User: The target is a PqqD family protein from Myxococcus.

Target sequence: MDLDTLVPVTHLRVRRRRAEGQVHLILDNYYFDLDEGTDAVWRACDGVRTVAQVAEVLHSERGWALELARSITRDTLSAFAEQELVSLVAHPSTSNPSAGGETHE

Starting nanobody, numbered sequentially: DVQLVESGGGLVQPGGSLRLSCAASGFRISDHDMGWFRQAPGKEREFIGAIFAKIFVAYYAVSEKGRFTISRDNSKNTLYLQMNSLRPEDTAVYYCAALEGPGSFGLPESYTYWGQGTLVTVSS

This is the structural model for those sequences.
């Protein structure tokens, strides 16, 4: 639950390169080989979308079942965060508004 | 009883190749991030690379770019390190290791389980 509301913010020093059909992320003295799915997660991280919204992008654009897209997205972003490729930050406006017959929380 | 056992080390000539294996028992490697380290005589343990348990992402120190490849075979519960274009500087004891939970791959302190190591000697 808490993970899905966070916003993945990519690290400014990470470079993404495609060479010979392979996508690499490069940070300092390390590199990460991505497959098509983990690359799609990376490319969907725009600093505004939550983890849940990134999963929705994968669902709609890659045609994966929503629960599979959620699972892959959560696993991928957790792994990226553990290795400092992204930071997972609180969404500025995740509250549910009260009153008026509509809630935003 | 958790155990990691490396094998496949030995003497190889410069420019040669070796494939190391790390057979796991007592846990499933599909549940744990795993990595390879090496330690040359008189040197600190050096991170080579790691592979995530749940996604197809391998992570490498840049110094090993293009020469070493990490893979796993979940059906055999075994992690592999393919080493190509070997040099005398690659002579070391090679260790596989597994994380129990989250941790930084490059830090030996992040790893809970370690193998005994297998010696690789690169010499003519």
């Amino acid at each position: 639950m808490d993970l899905d509301t966070l916003v993945p913010v990519t690290h400014l020093r990470v470079r993404r390169r495609r060479a010979e059909g392979q996508v690499h992320l490069i940070l300092d003295n390390y590199y990460f080989d991505l497959d098509e799915g983990t690359d799609a997660v990376w490319r969907a991280c725009d600093g505004v979308r939550t983890v849940a919204q990134v999963a929705e992008v994968l669902h709609s654009e890659r045609g994966w079942a929503l629960e599979l897209a959620r699972s892959i997205t959560r696993d991928t972003l957790s792994a990226f965060a553990e290795q400092e490729l992204v930071s997972l930050v609180a969404h500025p406006s995740t509250s549910n508004p009260s009153a008026g017959g509509e809630t935003h929380e | 009883d958790v155990q990691l056992v490396e094998s496949g080390g030995g003497l190889v000539q410069p420019g040669g190749s070796l494939r190391l294996s790390c057979a796991a028992s007592g846990f499933r490697i599909s549940d744990h991030d795993m990595g390879w380290f090496r330690q040359a005589p008189g040197k600190e343990r050096e991170f080579i690379g790691a592979i995530f348990a749940k996604i197809f992402v391998a992570y490498y120190a840049v110094s090993e770019k293009g020469r070493f490849t990490i893979s796993r075979d979940n059906s055999k519960n075994t992690l592999y390190l393919q080493m190509n274009s070997l040099r005398p500087e690659d002579t070391a004891v090679y260790y596989c290791a597994a994380l129990e939970g989250p941790g930084s791959f490059g830090l030996p302190e992040s790893y809970t389980y370690w193998g005994q190591g297998t010696l690789v000697t690169v010499s003519s």

All structures and binding effects discussed here are computed predictions, not experimental measurements.

What happens with P to K at position 102, in the binder's CDR3?

Expert: Predicted binding is about the same, so the starting design remains the baseline. P102 only grazes the target's E82. Lysine makes fuller contact, but no salt bridge appears despite the opposite charges.

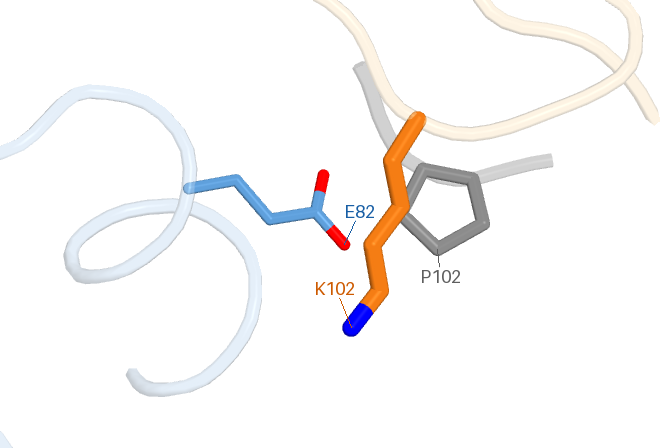
P to K at position 102 beside target E82, with the old side chain gray, the new one orange and target residues blue. Throughout, dashed lines are the polar contacts of just the one model drawn; the description keeps to bonds found in a majority of the models.

User: What about A to K at position 58, in CDR2?

Expert: This change is expected to help, and it joins the baseline. Either residue forms a backbone hydrogen bond with D33 on a target strand, while binder F56 gains one with the backbone of target D35. Lysine may favor the extended shape needed for this pairing more than alanine does.

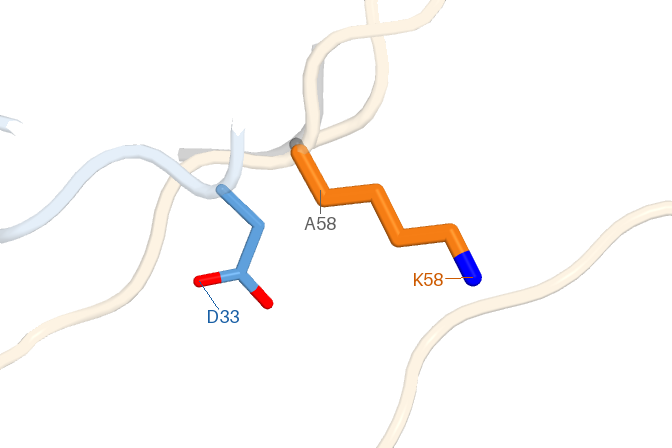
A to K at position 58, with target D33.

User: And I to L at position 55, also in CDR2?

Expert: The modelled interface deteriorates sharply, so I55 stays. Isoleucine rests against D75, T76 and A79 on a target helix, and leucine misses A79. Binder K54 also loses target D75, and binder F56 loses its new hydrogen bond. The two side chains are equal in size, which suggests that the position of the branch matters.

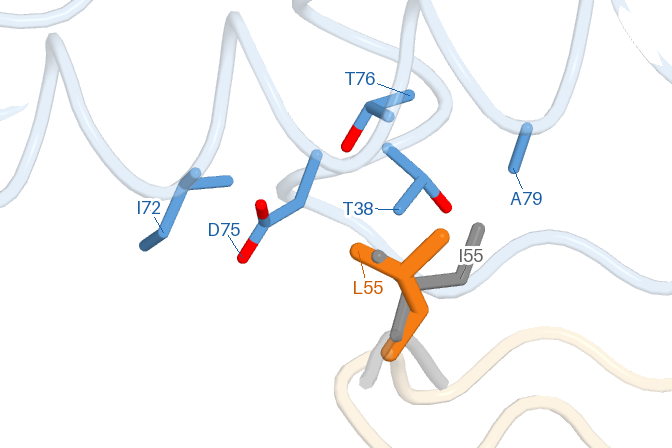
I to L at position 55, with target T38, I72, D75, T76 and A79.

User: How does F to P at position 56 in the same loop fare?

Expert: It outperforms the baseline in silico and is carried forward. Proline still lies against target D35, although the backbone hydrogen bond is gone. Its ring restricts the backbone, perhaps holding CDR2 in a shape that more than repays that loss.

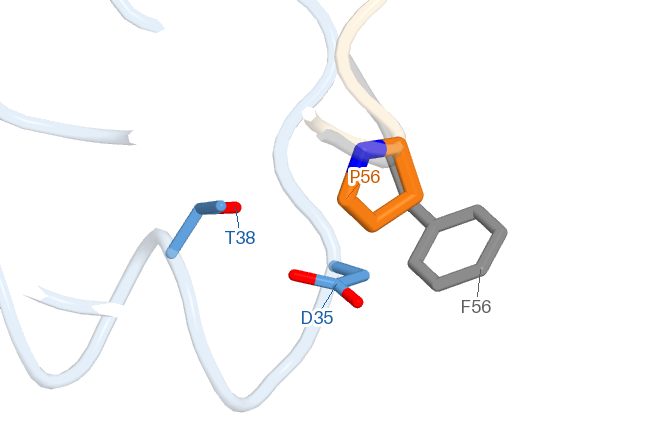
F to P at position 56, with target D35 and T38.

User: What does F to L at position 52, in CDR2, do?

Expert: It is predicted to impair binding severely, and F52 is retained. The aromatic ring spans the target's F32, A79 and Q83, whereas leucine only brushes A79. Binder I55 loses its contact with A79 too. Leucine seems too small to bridge the target's strand and helix.

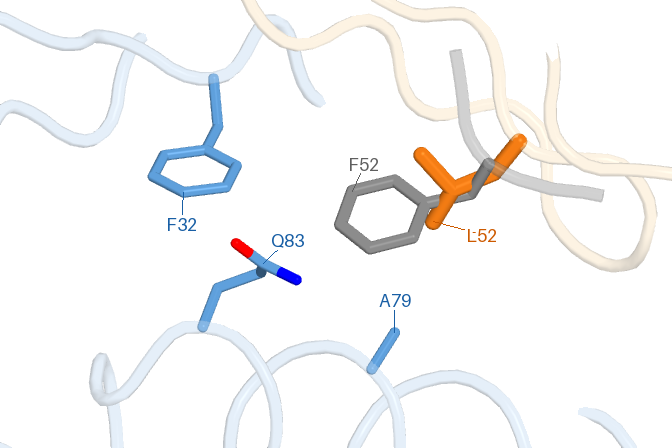
F to L at position 52, with target F32, A79 and Q83.

User: And F to L at position 105, in CDR3?

Expert: The modelled interface improves, making this design the baseline. Both residues lie against target Q83 and hydrogen-bond to it through their backbone. Leucine may fit more comfortably, but the contacts do not explain the gain.

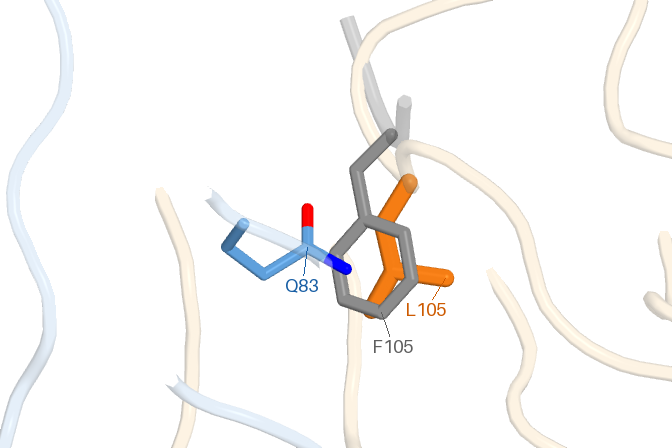
F to L at position 105, with target Q83.

User: What comes of V to W at position 57, in CDR2?

Expert: This design underperforms badly in silico, so V57 remains. Valine nestles among the target's F32, L34 and T38. Tryptophan gives up T38 and reaches target A79, F80 and L85, while binder F52, I55 and P56 lose touch with target F32, A79 and D35, respectively. The bulky ring probably wins its contacts by displacing its neighbors.

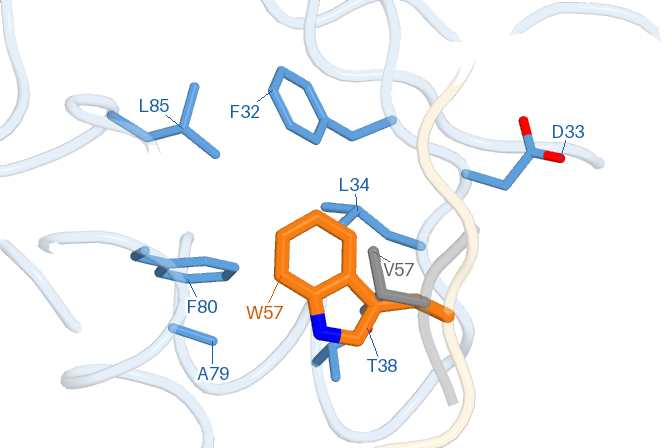
V to W at position 57, with target F32, L34, T38, A79, F80 and L85.

User: How about I to H at position 55?

Expert: It is expected to hurt greatly and is set aside. Histidine touches target T38 and hydrogen-bonds to target T76, but abandons D75 and A79 on that helix. Binder P56 also loses target T38, and binder V57 loses target L34. A polar bond apparently cannot replace isoleucine's close nonpolar fit.

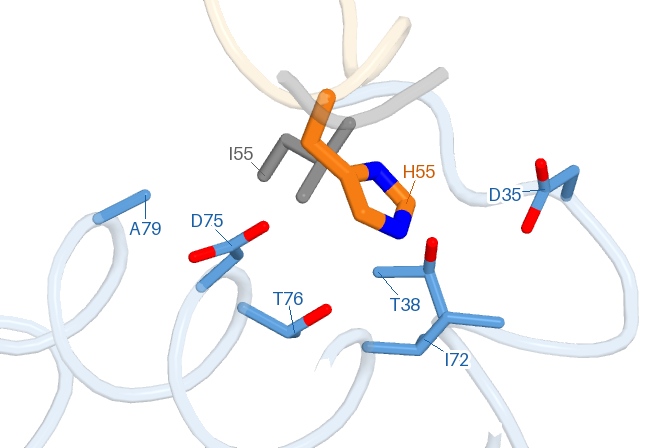
I to H at position 55, with target T38, D75, T76 and A79.

User: What about G to N at position 103, in CDR3?

Expert: The modelled interface holds steady, and the baseline keeps glycine. Both residues hydrogen-bond to target Q83 through the backbone, and the added side chain finds no partner on the target.

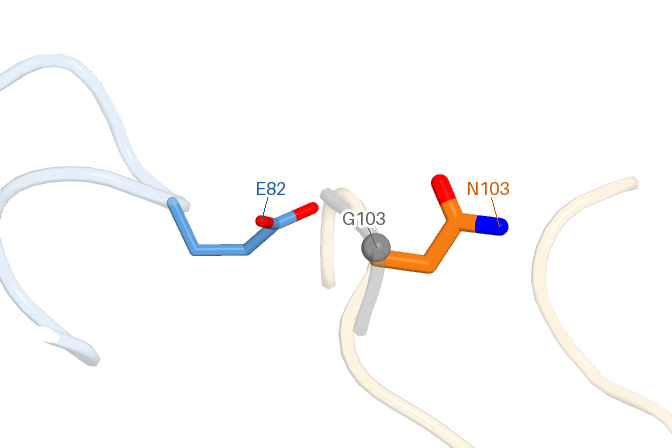
G to N at position 103, with target E82.

User: And next door, S to T at position 104?

Expert: The two designs are roughly level in silico, so S104 stays. Serine skims target Q83, and threonine skims E82 as well. Binder K65 is no longer close to the like-charged target R17, but that brings no evident benefit.

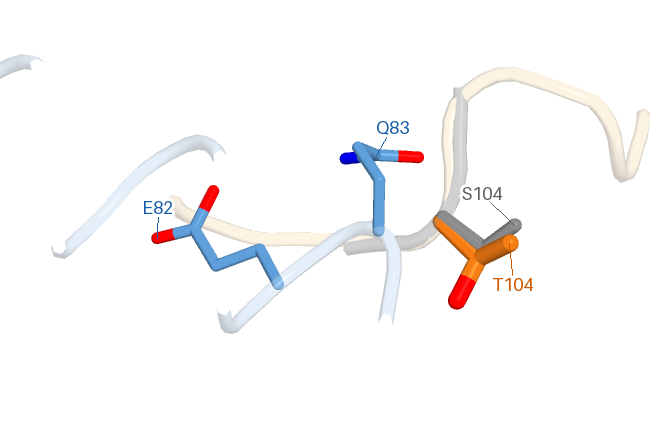
S to T at position 104, with target E82 and Q83.

User: What happens with I to Y at position 55?

Expert: Tyrosine is predicted to impair binding heavily, and the baseline stands. This design cannot be placed reliably on the target, so its contacts are unknown. The ring may be too large for isoleucine's spot against target D75, T76 and A79.

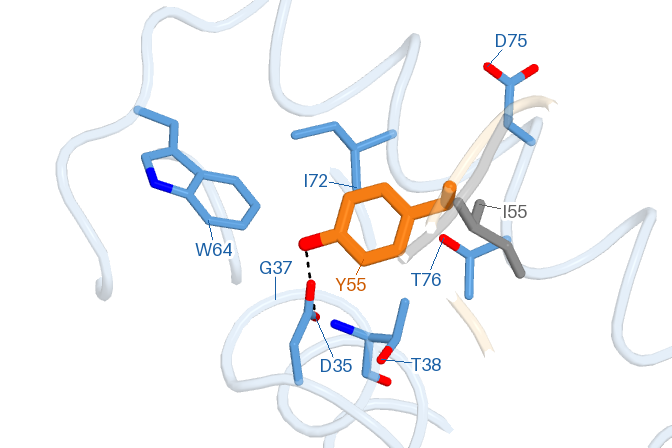
I to Y at position 55, with target D35, T38, W64, I72, D75 and T76.

User: How does G to N at position 106, in CDR3, turn out?

Expert: It is predicted to improve binding and enters the baseline. Glycine has no stable contact with the target, whereas asparagine leans against target Y30 and hydrogen-bonds to it. This extra foothold plausibly outweighs the contact lost between binder P56 and target T38.

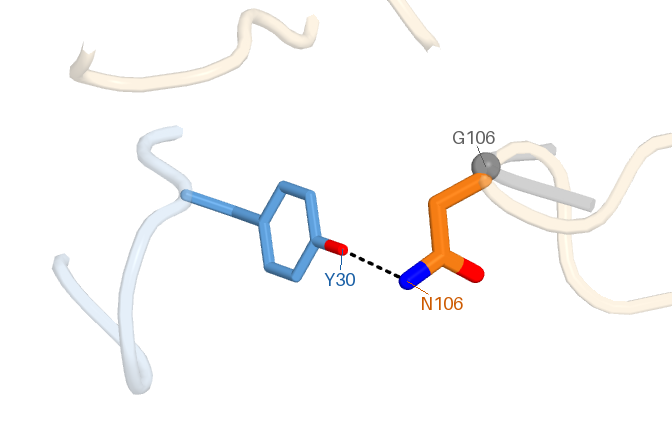
G to N at position 106, with target Y30.

User: What about K to Y at position 58?

Expert: It is expected to make little difference, so K58 is kept. The backbone pairing with target D33 persists. Since tyrosine does about as well, lysine's advantage over alanine probably does not depend on its charge.

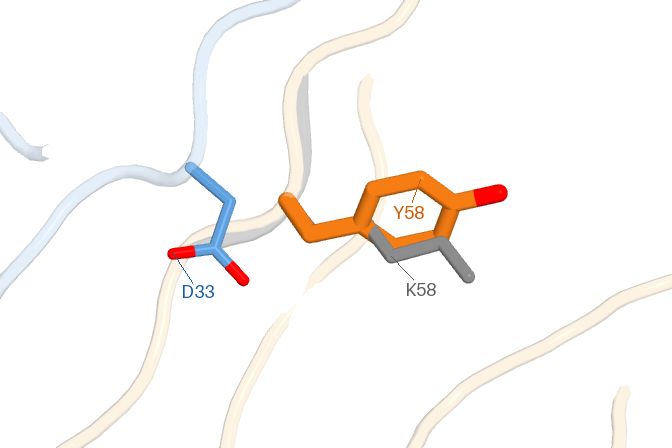
K to Y at position 58, with target D33.

User: And L to T at position 105?

Expert: The modelled interface deteriorates, and leucine stays. Threonine keeps the backbone hydrogen bond to target Q83 and adds one from its side chain, but loses leucine's close packing there. Binder F52 also slips off target A79. Nonpolar contact seems more valuable here than the added bond.

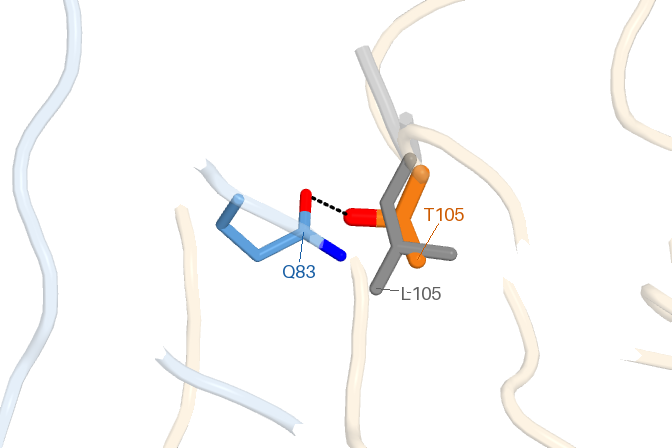
L to T at position 105, with target Q83.

User: What does Y to R at position 59, in CDR2, do?

Expert: It underperforms in silico and is not adopted. Like tyrosine, arginine lies against target Y30 and F32, and it adds a hydrogen bond to target Q83. Binder P56 regains target T38, while binder A61 loses target Y30. Placing a charge on this aromatic patch may cost more than the bond returns.

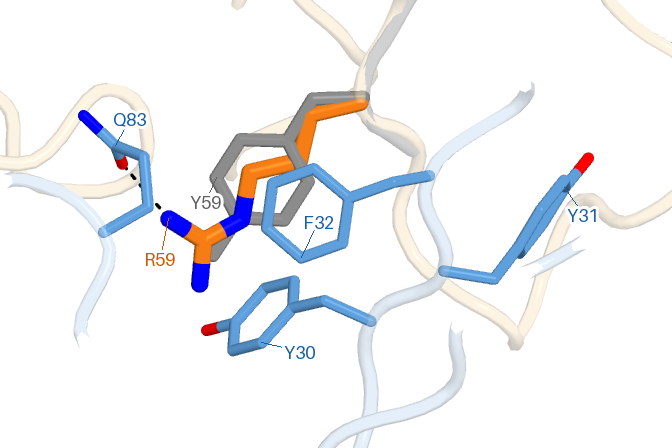
Y to R at position 59, with target Y30, Y31, F32 and Q83.

User: How about K to R at position 54, in CDR2?

Expert: Predicted binding hardly moves, leaving K54 in place. Both side chains contact target D75, and arginine forms a salt bridge with it. Competition from water may limit what that bridge is worth.

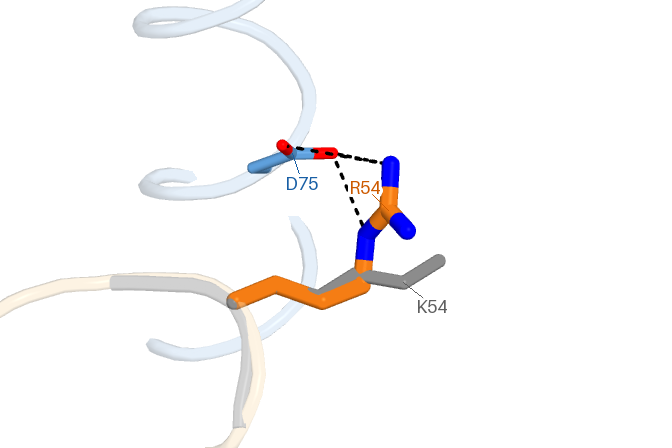
K to R at position 54, with target D75.

User: What does P to K at position 102 do on the current baseline?

Expert: It again comes out about even in silico, and proline stays. Both residues now rest against target E82. With lysine, binder G103 gains a backbone hydrogen bond to E82, and the binder's own D33 is no longer near that like charge. These shifts look favorable, so the contacts leave the flat result unexplained.

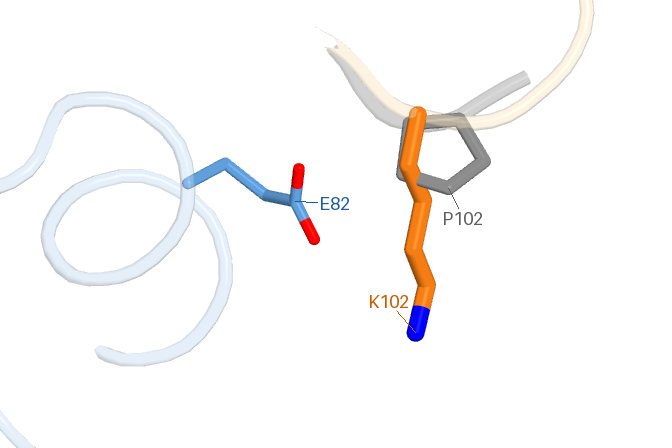
P to K at position 102, with target E82.

User: And Y to I at position 59?

Expert: The modelled interface is about as good as before, so Y59 remains. Isoleucine preserves the contacts with target Y30 and F32. Binder P56 gains target T38 and binder A61 loses target Y30, just as with arginine, which points to arginine's own chemistry as the likelier cause of its setback.

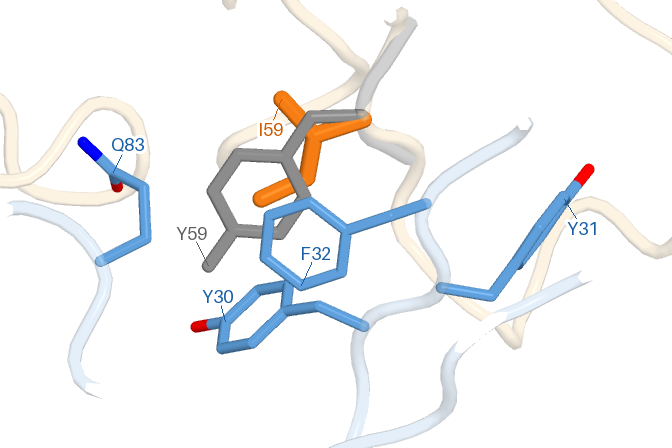
Y to I at position 59, with target Y30, Y31, F32 and Q83.

User: Which design is best overall?

Expert: The best combines A to K at position 58, F to P at position 56, F to L at position 105 and G to N at position 106. It far outperforms the start in silico, and its interface is predicted with confidence.

Its sequence: DVQLVESGGGLVQPGGSLRLSCAASGFRISDHDMGWFRQAPGKEREFIGAIFAKIPVKYYAVSEKGRFTISRDNSKNTLYLQMNSLRPEDTAVYYCAALEGPGSLNLPESYTYWGQGTLVTVSS

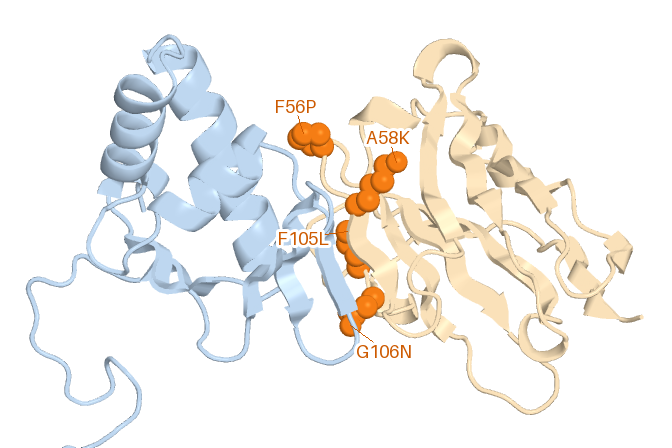
The whole final complex, with the target pale blue, the binder pale orange and side chains that differ from the start as orange spheres.

User: What does this target want from a binder?

Expert: The predictions favor a binder whose backbone at positions 58, 60 and 62 pairs with target D33, Y31 and N29. Beside that pairing, they favor closely fitted nonpolar side chains in CDR2: aromatic F52 between the target's strand and helix, I55 against the helix, and compact V57. Proline suits position 56, lysine or tyrosine suits 58, and tyrosine or isoleucine at 59 covers target Y30 and F32. In CDR3, the preference is for leucine at 105 against target Q83 and a hydrogen-bonding asparagine at 106 against target Y30.

The largest predicted losses come from leucine at 52, tryptophan at 57, and leucine, histidine or tyrosine at 55. Arginine at 59 and threonine at 105 are also best avoided. An added hydrogen bond is not expected to pay when it replaces a well-fitted hydrophobic side chain.